Engineering a nanobody against a DUF892 family protein

The target is a DUF892 family protein from a Cyclobacteriaceae bacterium: MKPMINLNDLMEEQLREIFDGEKRLVKALNEILEKASHPKLRETIMEYKQSCDDNVLRLKQAFNLLFTQKRGERCIVMCAMLEEAGGLMERSMELTVMDAGIITALQHIMHYKMAGYGAISNYATTLGLYEVAGLVHKNLDEEKKVDKELAALAESAVNMQAI

The starting binder is a 124-residue nanobody: EVQLVESGGGLVQPGGSLRLSCAASGRIFSVDRAGWYRQAPGKGRELVAGIKRNRQNLGYADSVKGRFTISRDNAKNTLYLQMNSLRPEDTAVYYCAFLGFVILSARSPSSYYWGQGTLVTVSS

Folding the sequences together gives this model.
Amino acid sequence: MKPMINLNDLMEEQLREIFDGEKRLVKALNEILEKASHPKLRETIMEYKQSCDDNVLRLKQAFNLLFTQKRGERCIVMCAMLEEAGGLMERSMELTVMDAGIITALQHIMHYKMAGYGAISNYATTLGLYEVAGLVHKNLDEEKKVDKELAALAESAVNMQAI
Amino acid sequence: EVQLVESGGGLVQPGGSLRLSCAASGRIFSVDRAGWYRQAPGKGRELVAGIKRNRQNLGYADSVKGRFTISRDNAKNTLYLQMNSLRPEDTAVYYCAFLGFVILSARSPSSYYWGQGTLVTVSS
């Protein structure tokens, strides 16, 4: 583990971690989409995958603006969340249970990313790196957008189960 | 006003070496980061290497690792790129860039400064 002695070091480490997390998530979303059944859920997962691809592109721009090729750091949290999601999907025996579990797993991931992007945006703003802050804030906004869509779907899926 | 002037580009045979220099003129109070970018014909600008004020390198593009070395002379406000074992795919316009402050203030936004570019051609 590299020592962190200032806010810039913390911002850079958090950027590297969330970049690794985004790339892992993009790969996992193909498998998650294959397991999803509800048409609106499948549509939302496809939208989310495109959003995550765009997030990766903005993070590459942020690294360029920071003059750094040191861009990856193993994101232990994302690895753990994806492993947990995989186990949940493996044990779900009903399509509606599978969909509910996917929604929960994705919302946990989205809130992790919202916290991460929010913190990084604040670090960059404090450091006067306003273009970096703007790119990261756009990623935050995209996560918030899809999270709202999933929350609405989760409510309707619960109602269907109560039939 | 801050200006960056690149030099050291030119035509070189594959396997050869070049050393690029980037001298800053004007008033710069603090250069936090500096780097070399390149743009090949018909391609986007890519970051080749970066370096911090304390001379810590910020890594190299995979395509140049082991062949290129970034360095800086803070007393002269000069950035260098030593390019060895050059290949035809290294052909590009090379730009230096600085990220830093012109006015010393605790809350001043960082500013980006770019050079005009120097052409490197690697061909038989």

The site spans target residues N64 to R71 and T126 to E131, each part helix and part loop, together with K2 and the helical N8, D9 and E12. Binder residues R33, Y37, L47, L58, A97, L99 and Y112 surround target F67, while binder R33 and K52 form salt bridges with the acidic residues of the helix. Numbering is sequential along each chain and follows no antibody scheme.

All structures and binding effects here are computed predictions, not measurements. Each step makes replacements in the template, the best binder so far, and is judged against it.

Step 1. With L58I and L99R, the binder is predicted to fall far short of the template. In CDR2, L58 lies against target F67 and T68; in CDR3, L99 touches target F67 and L129. The variant cannot be placed reliably on the target. A charge among nonpolar residues may be responsible, as may the altered branching at 58.

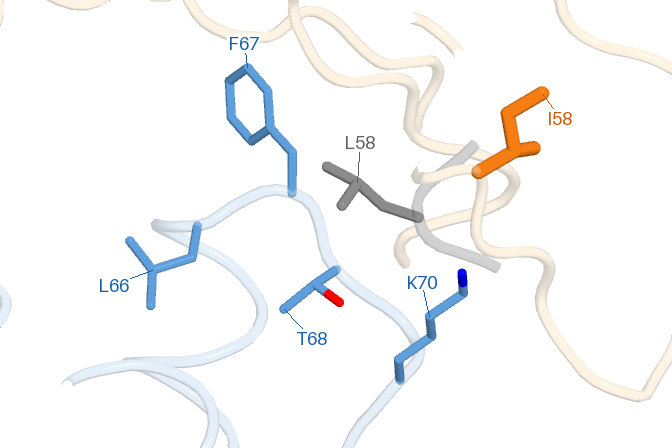
L58I overlaid on the template's pose near target F67 and T68, with the old side chain gray, the new one orange and target residues blue. Dashes in these pictures mark polar contacts in a single prediction; the discussion ignores those that don't recur across predictions.

Step 2. Against the target, the G50W and S110N variant is expected to perform far worse than the template. G50 in CDR2 only grazes target F67, and S110 in CDR3 shares a backbone hydrogen bond with target G128. No dependable complex emerges. Tryptophan may be too large for the space, although its effect is not isolated.

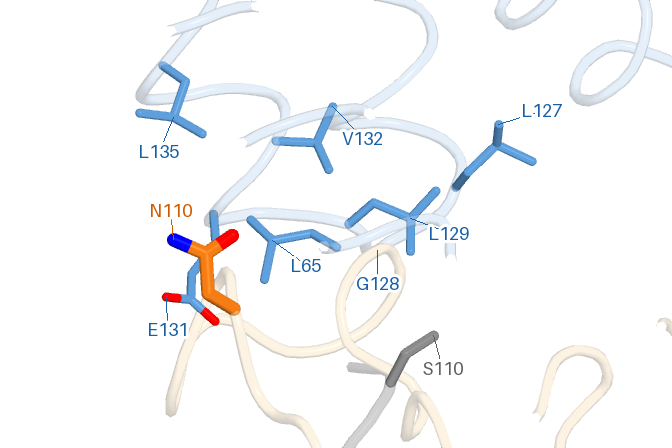
S110N overlaid on the template's pose near target L127, G128 and L129.

Step 3. The Q56E and P109H variant is predicted to bind more tightly than the template. Q56 in CDR2 hardly reaches target K70, whereas E56 forms salt bridges with target K2 and K70. In CDR3, H109 largely loses the proline's contact with target Y130. Charge pairing is therefore the likelier source of the gain, though neither replacement is tested alone. Both enter the template.

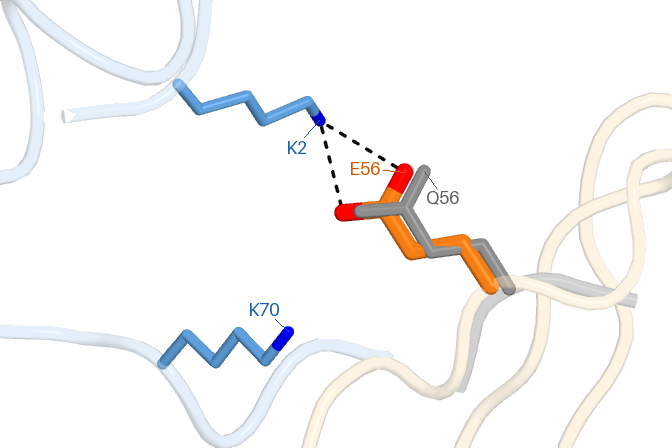
Q56E with target K2 and K70.

Step 4. For A97P with Y112F, predicted affinity is severely compromised. Both original CDR3 residues rest against target F67, and Y112 also contacts target L65 and hydrogen-bonds to its backbone. The variant's placement is uncertain. Phenylalanine lacks the hydroxyl and proline may distort the backbone, so either could be at fault.

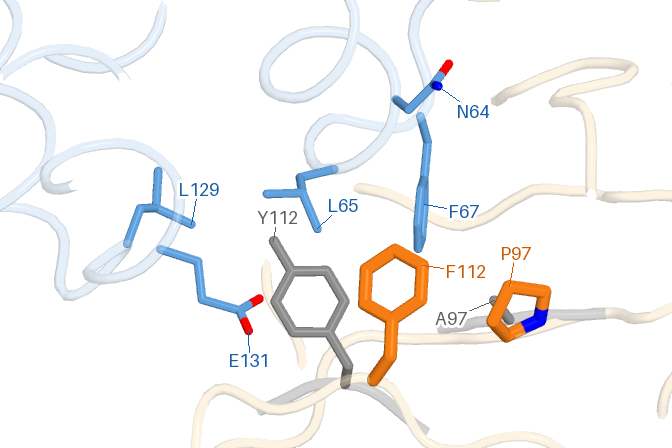
A97P and Y112F overlaid on the template's pose near target L65 and F67.

Step 5. The pair R33Y and G50L is modelled as strongly affinity-lowering. R33 in CDR1 forms a salt bridge with target E12, hydrogen-bonds to target N8 and the L66 backbone, and lies along target L66 and F67. No convincing bound structure remains. Tyrosine cannot supply the charge, and leucine at 50 may crowd target F67.

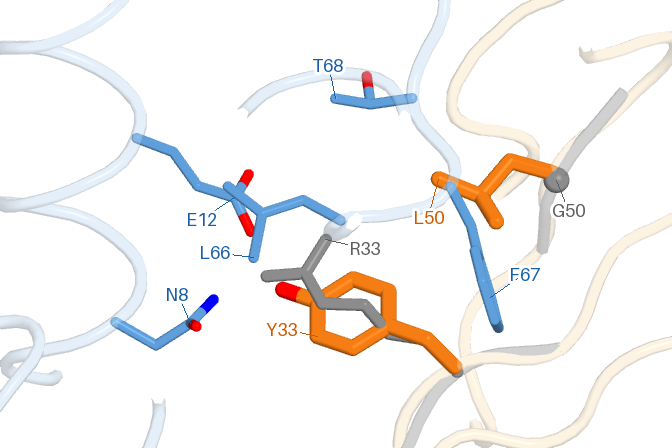
R33Y and G50L overlaid on the template's pose near target N8, E12 and F67.

Step 6. With A34L alone, the binder is predicted to underperform the template by a wide margin. A34 in CDR1 makes only glancing contact with target F67, and the variant has no reliable bound model. The contacts do not explain the loss; leucine's branched shape may fit poorly within the nanobody itself.

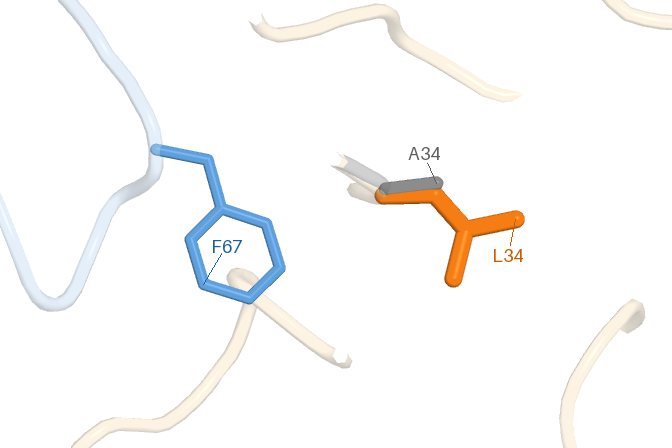
A34L overlaid on the template's pose near target F67.

Step 7. The G59S and F98I variant performs far worse than the template in the prediction. G59 in CDR2 skims target Q69 and K70, and F98 in CDR3 skims target F67. Such marginal contacts, with no trustworthy structure for the variant, leave the cause open.

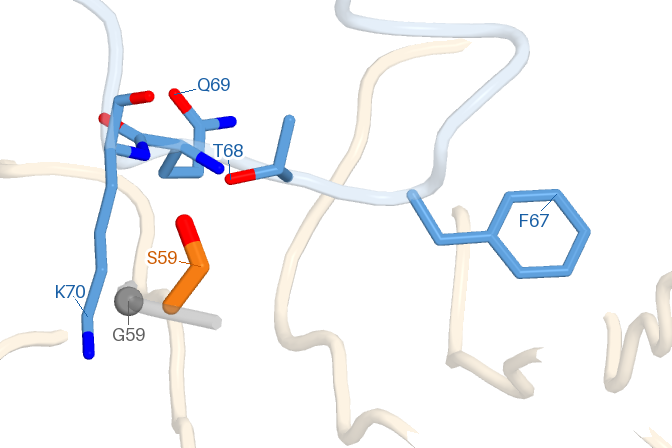
G59S overlaid on the template's pose near target Q69 and K70.

Step 8. The E56N and Y112L variant is expected to bind much less tightly than the template. Neutral asparagine cannot keep the salt bridges to target K2 and K70, and leucine cannot reproduce tyrosine's hydrogen bond to target L65. Either loss may matter, but the new contacts cannot be modelled with confidence.

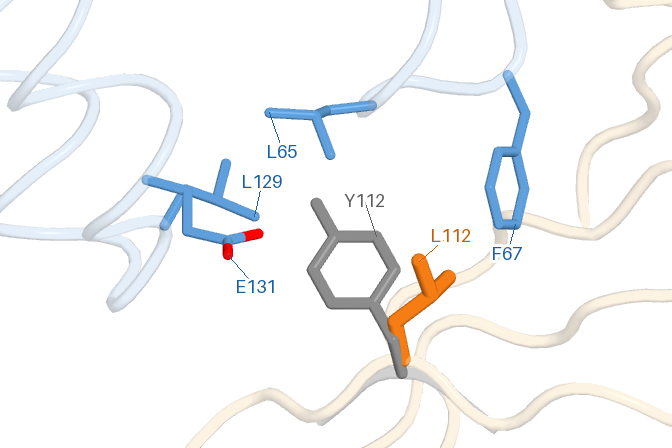
Y112L overlaid on the template's pose near target L65 and F67.

Step 9. For G35D with S108R, computed affinity drops sharply. G35 in CDR1 lies just within reach of target F67, while S108 in CDR3 hydrogen-bonds to the backbone of target T126 and, through its own backbone, to target Y130. The variant finds no clear orientation. A carboxylate beside the target's phenyl ring is plausibly costly, though arginine may contribute.

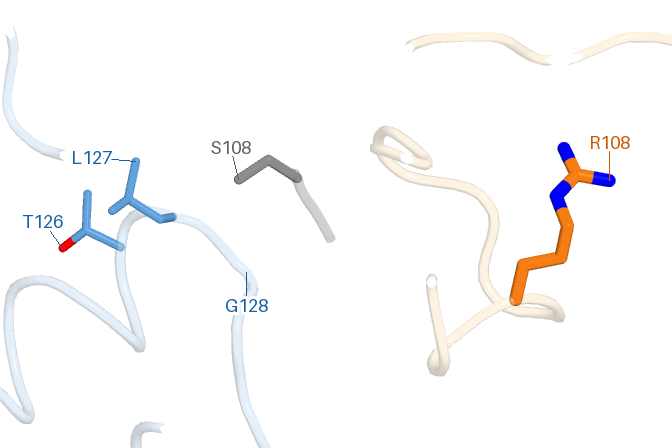
S108R overlaid on the template's pose near target T126, L127 and G128.

Step 10. The pair N57L and L58H is predicted to lower affinity greatly. In the template, the backbone of these CDR2 residues hydrogen-bonds along target T68, Q69 and K70, with L58 against target F67. The replacements may disturb this pairing, although the variant's model is too uncertain to show it.

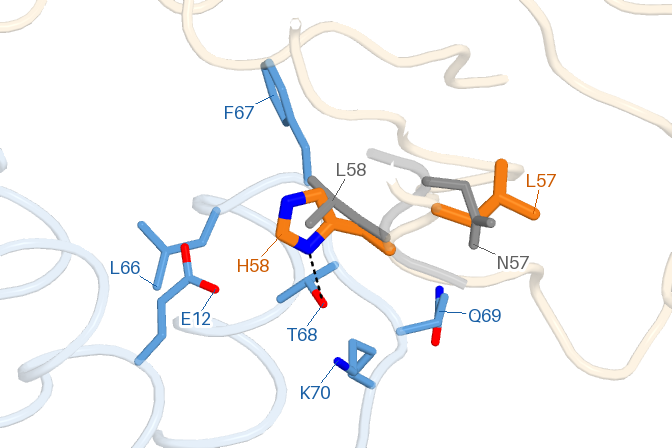
N57L and L58H with target E12 and L66 to K70.

Step 11. With Y112H, the binder is predicted to underperform the template. Histidine keeps the hydrogen bond to the target L65 backbone and still contacts target L65 and F67, while binder H109 gains contact with target Y130. No lost contact explains the decline; perhaps the smaller, more polar ring fills the space less well.

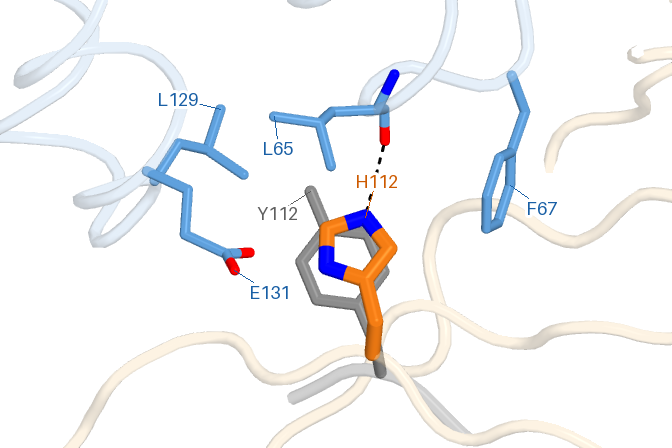
Y112H with target L65, F67, L129 and E131.

Step 12. Against the target, the S108N and Y112V variant is expected to fare far worse than the template. No reliable complex is obtained. Valine offers neither tyrosine's ring for target F67 nor its hydroxyl for target L65, and asparagine may also upset the serine's hydrogen bond to target T126.

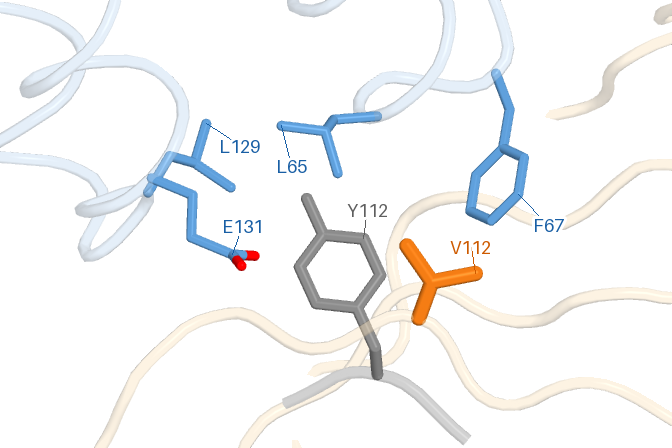
Y112V with target L65 and F67.

Step 13. The S108G and S110V variant is predicted to bind about as tightly as the template. G108 loses the hydrogen bonds to target T126 and Y130. V110 gives up the backbone bond to target G128 and instead meets target L129, which binder L99 releases. The new nonpolar contact may offset the losses. The template is unchanged.

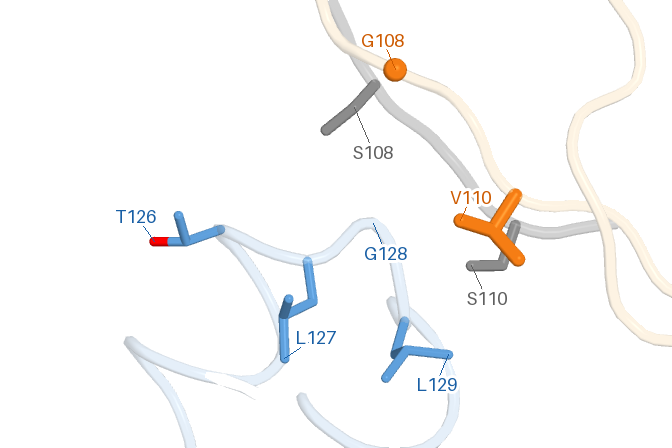
S108G and S110V with target T126 to L129.

Step 14. For S108L, predicted affinity improves. Leucine trades the hydrogen bond to target T126 for packing against target L127, and keeps the backbone bond to target Y130. Nearby, binder F101 takes over from L99 against target L129, H109 settles against target Y130, and S110 adds a hydrogen bond to the target G128 backbone. Covering this nonpolar patch appears to be worth more than the serine's bond. S108L joins the template.

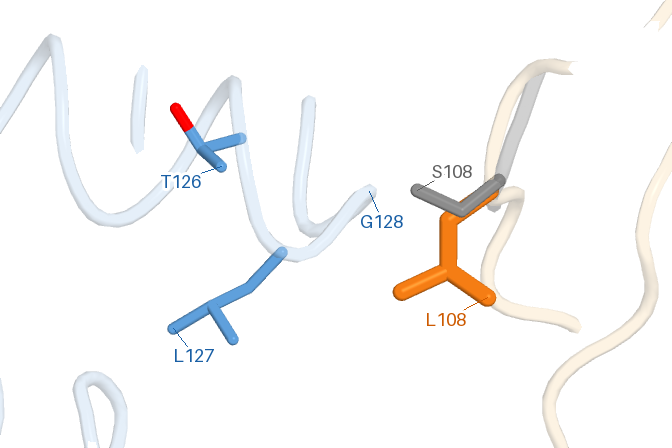
S108L with target T126, L127 and G128.

Step 15. L58H alone is modelled as affinity-lowering. Histidine gains hydrogen bonds to target E12 and the F67 backbone, and binder E56 recovers a salt bridge to target K70 that the current template's model lacks. However, position 58 loses its packing against target F67 and its backbone bond to target K70. The polar gains apparently do not repay these losses.

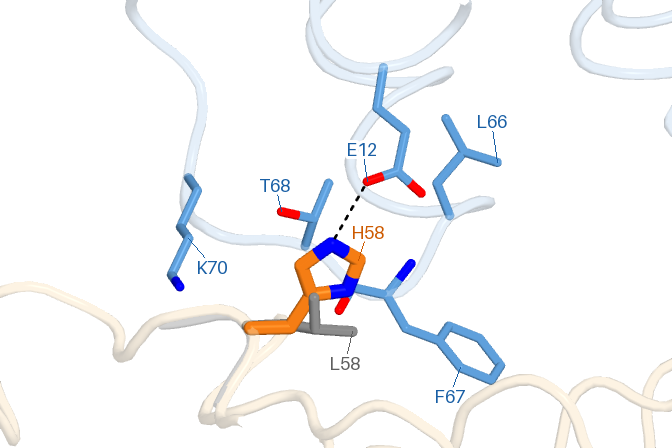
L58H with target E12, F67, T68 and K70.

Step 16. With A34M and F101I, the binder is predicted to outperform the template. M34, like alanine, only brushes target F67. In CDR3, I101 lightly touches target L127 and L129, where phenylalanine packed against L129, and binder E56 regains its salt bridge to target K70. These contacts do not clearly explain the gain. Flexible methionine may fit where leucine did not, but neither replacement can be credited alone. Both are kept.

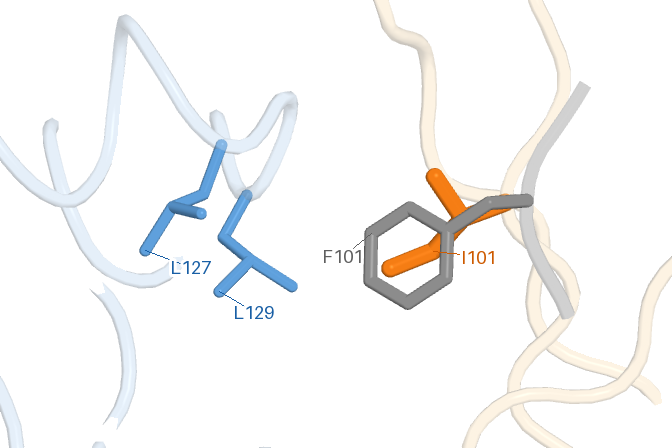
F101I with target L127 and L129.

Step 17. The Y112S variant is expected to perform far worse than the template. Y112 now contacts target L65, F67 and E131 while hydrogen-bonding to the L65 backbone, and the variant yields no credible complex. Serine retains a hydroxyl but is probably too short to deliver it or to fill the ring's place.

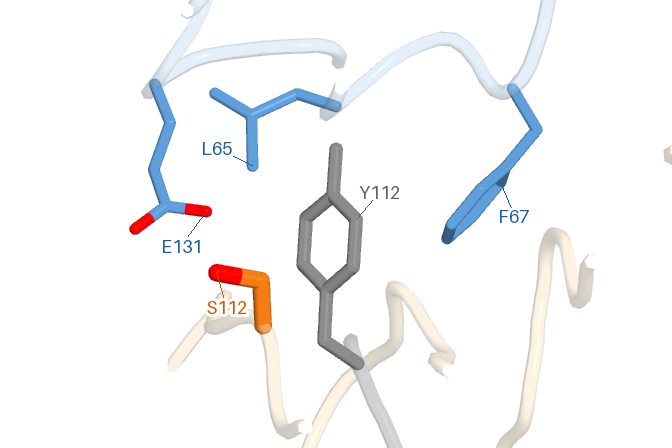
Y112S with target L65, F67 and E131.

The best design comes from step 16 and carries A34M, Q56E, F101I, S108L and P109H. It is predicted to bind far better than the starting nanobody, with moderate confidence in the modelled interface.

Its sequence is: EVQLVESGGGLVQPGGSLRLSCAASGRIFSVDRMGWYRQAPGKGRELVAGIKRNRENLGYADSVKGRFTISRDNAKNTLYLQMNSLRPEDTAVYYCAFLGIVILSARLHSSYYWGQGTLVTVSS

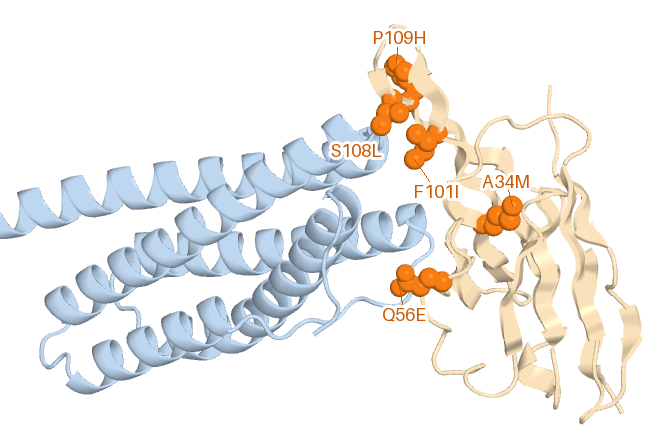
The whole final complex, with the target pale blue, the binder pale orange and the side chains that differ from the start as orange spheres.

The predictions favor a binder that encloses target F67 with Y37, L47, L58, A97, L99 and Y112. Single replacements support tyrosine at 112, which combines a large ring with a hydrogen bond, and leucine over histidine at 58. Around this core, the favored design matches charges: binder R33 and K52 face the target's acidic helix, and an acidic residue at 56 faces target K2 and K70. At 108, the predictions prefer a nonpolar leucine that reaches target L127. H109 is supported only alongside E56, and M34 and I101 only as a pair.

The predictions argue against shrinking residue 112 or placing leucine at 34. Less certainly, since these replacements come in pairs, they also disfavor removing the charge at 33, adding bulk at 50, and introducing charge near target F67 at binder positions 35 or 99.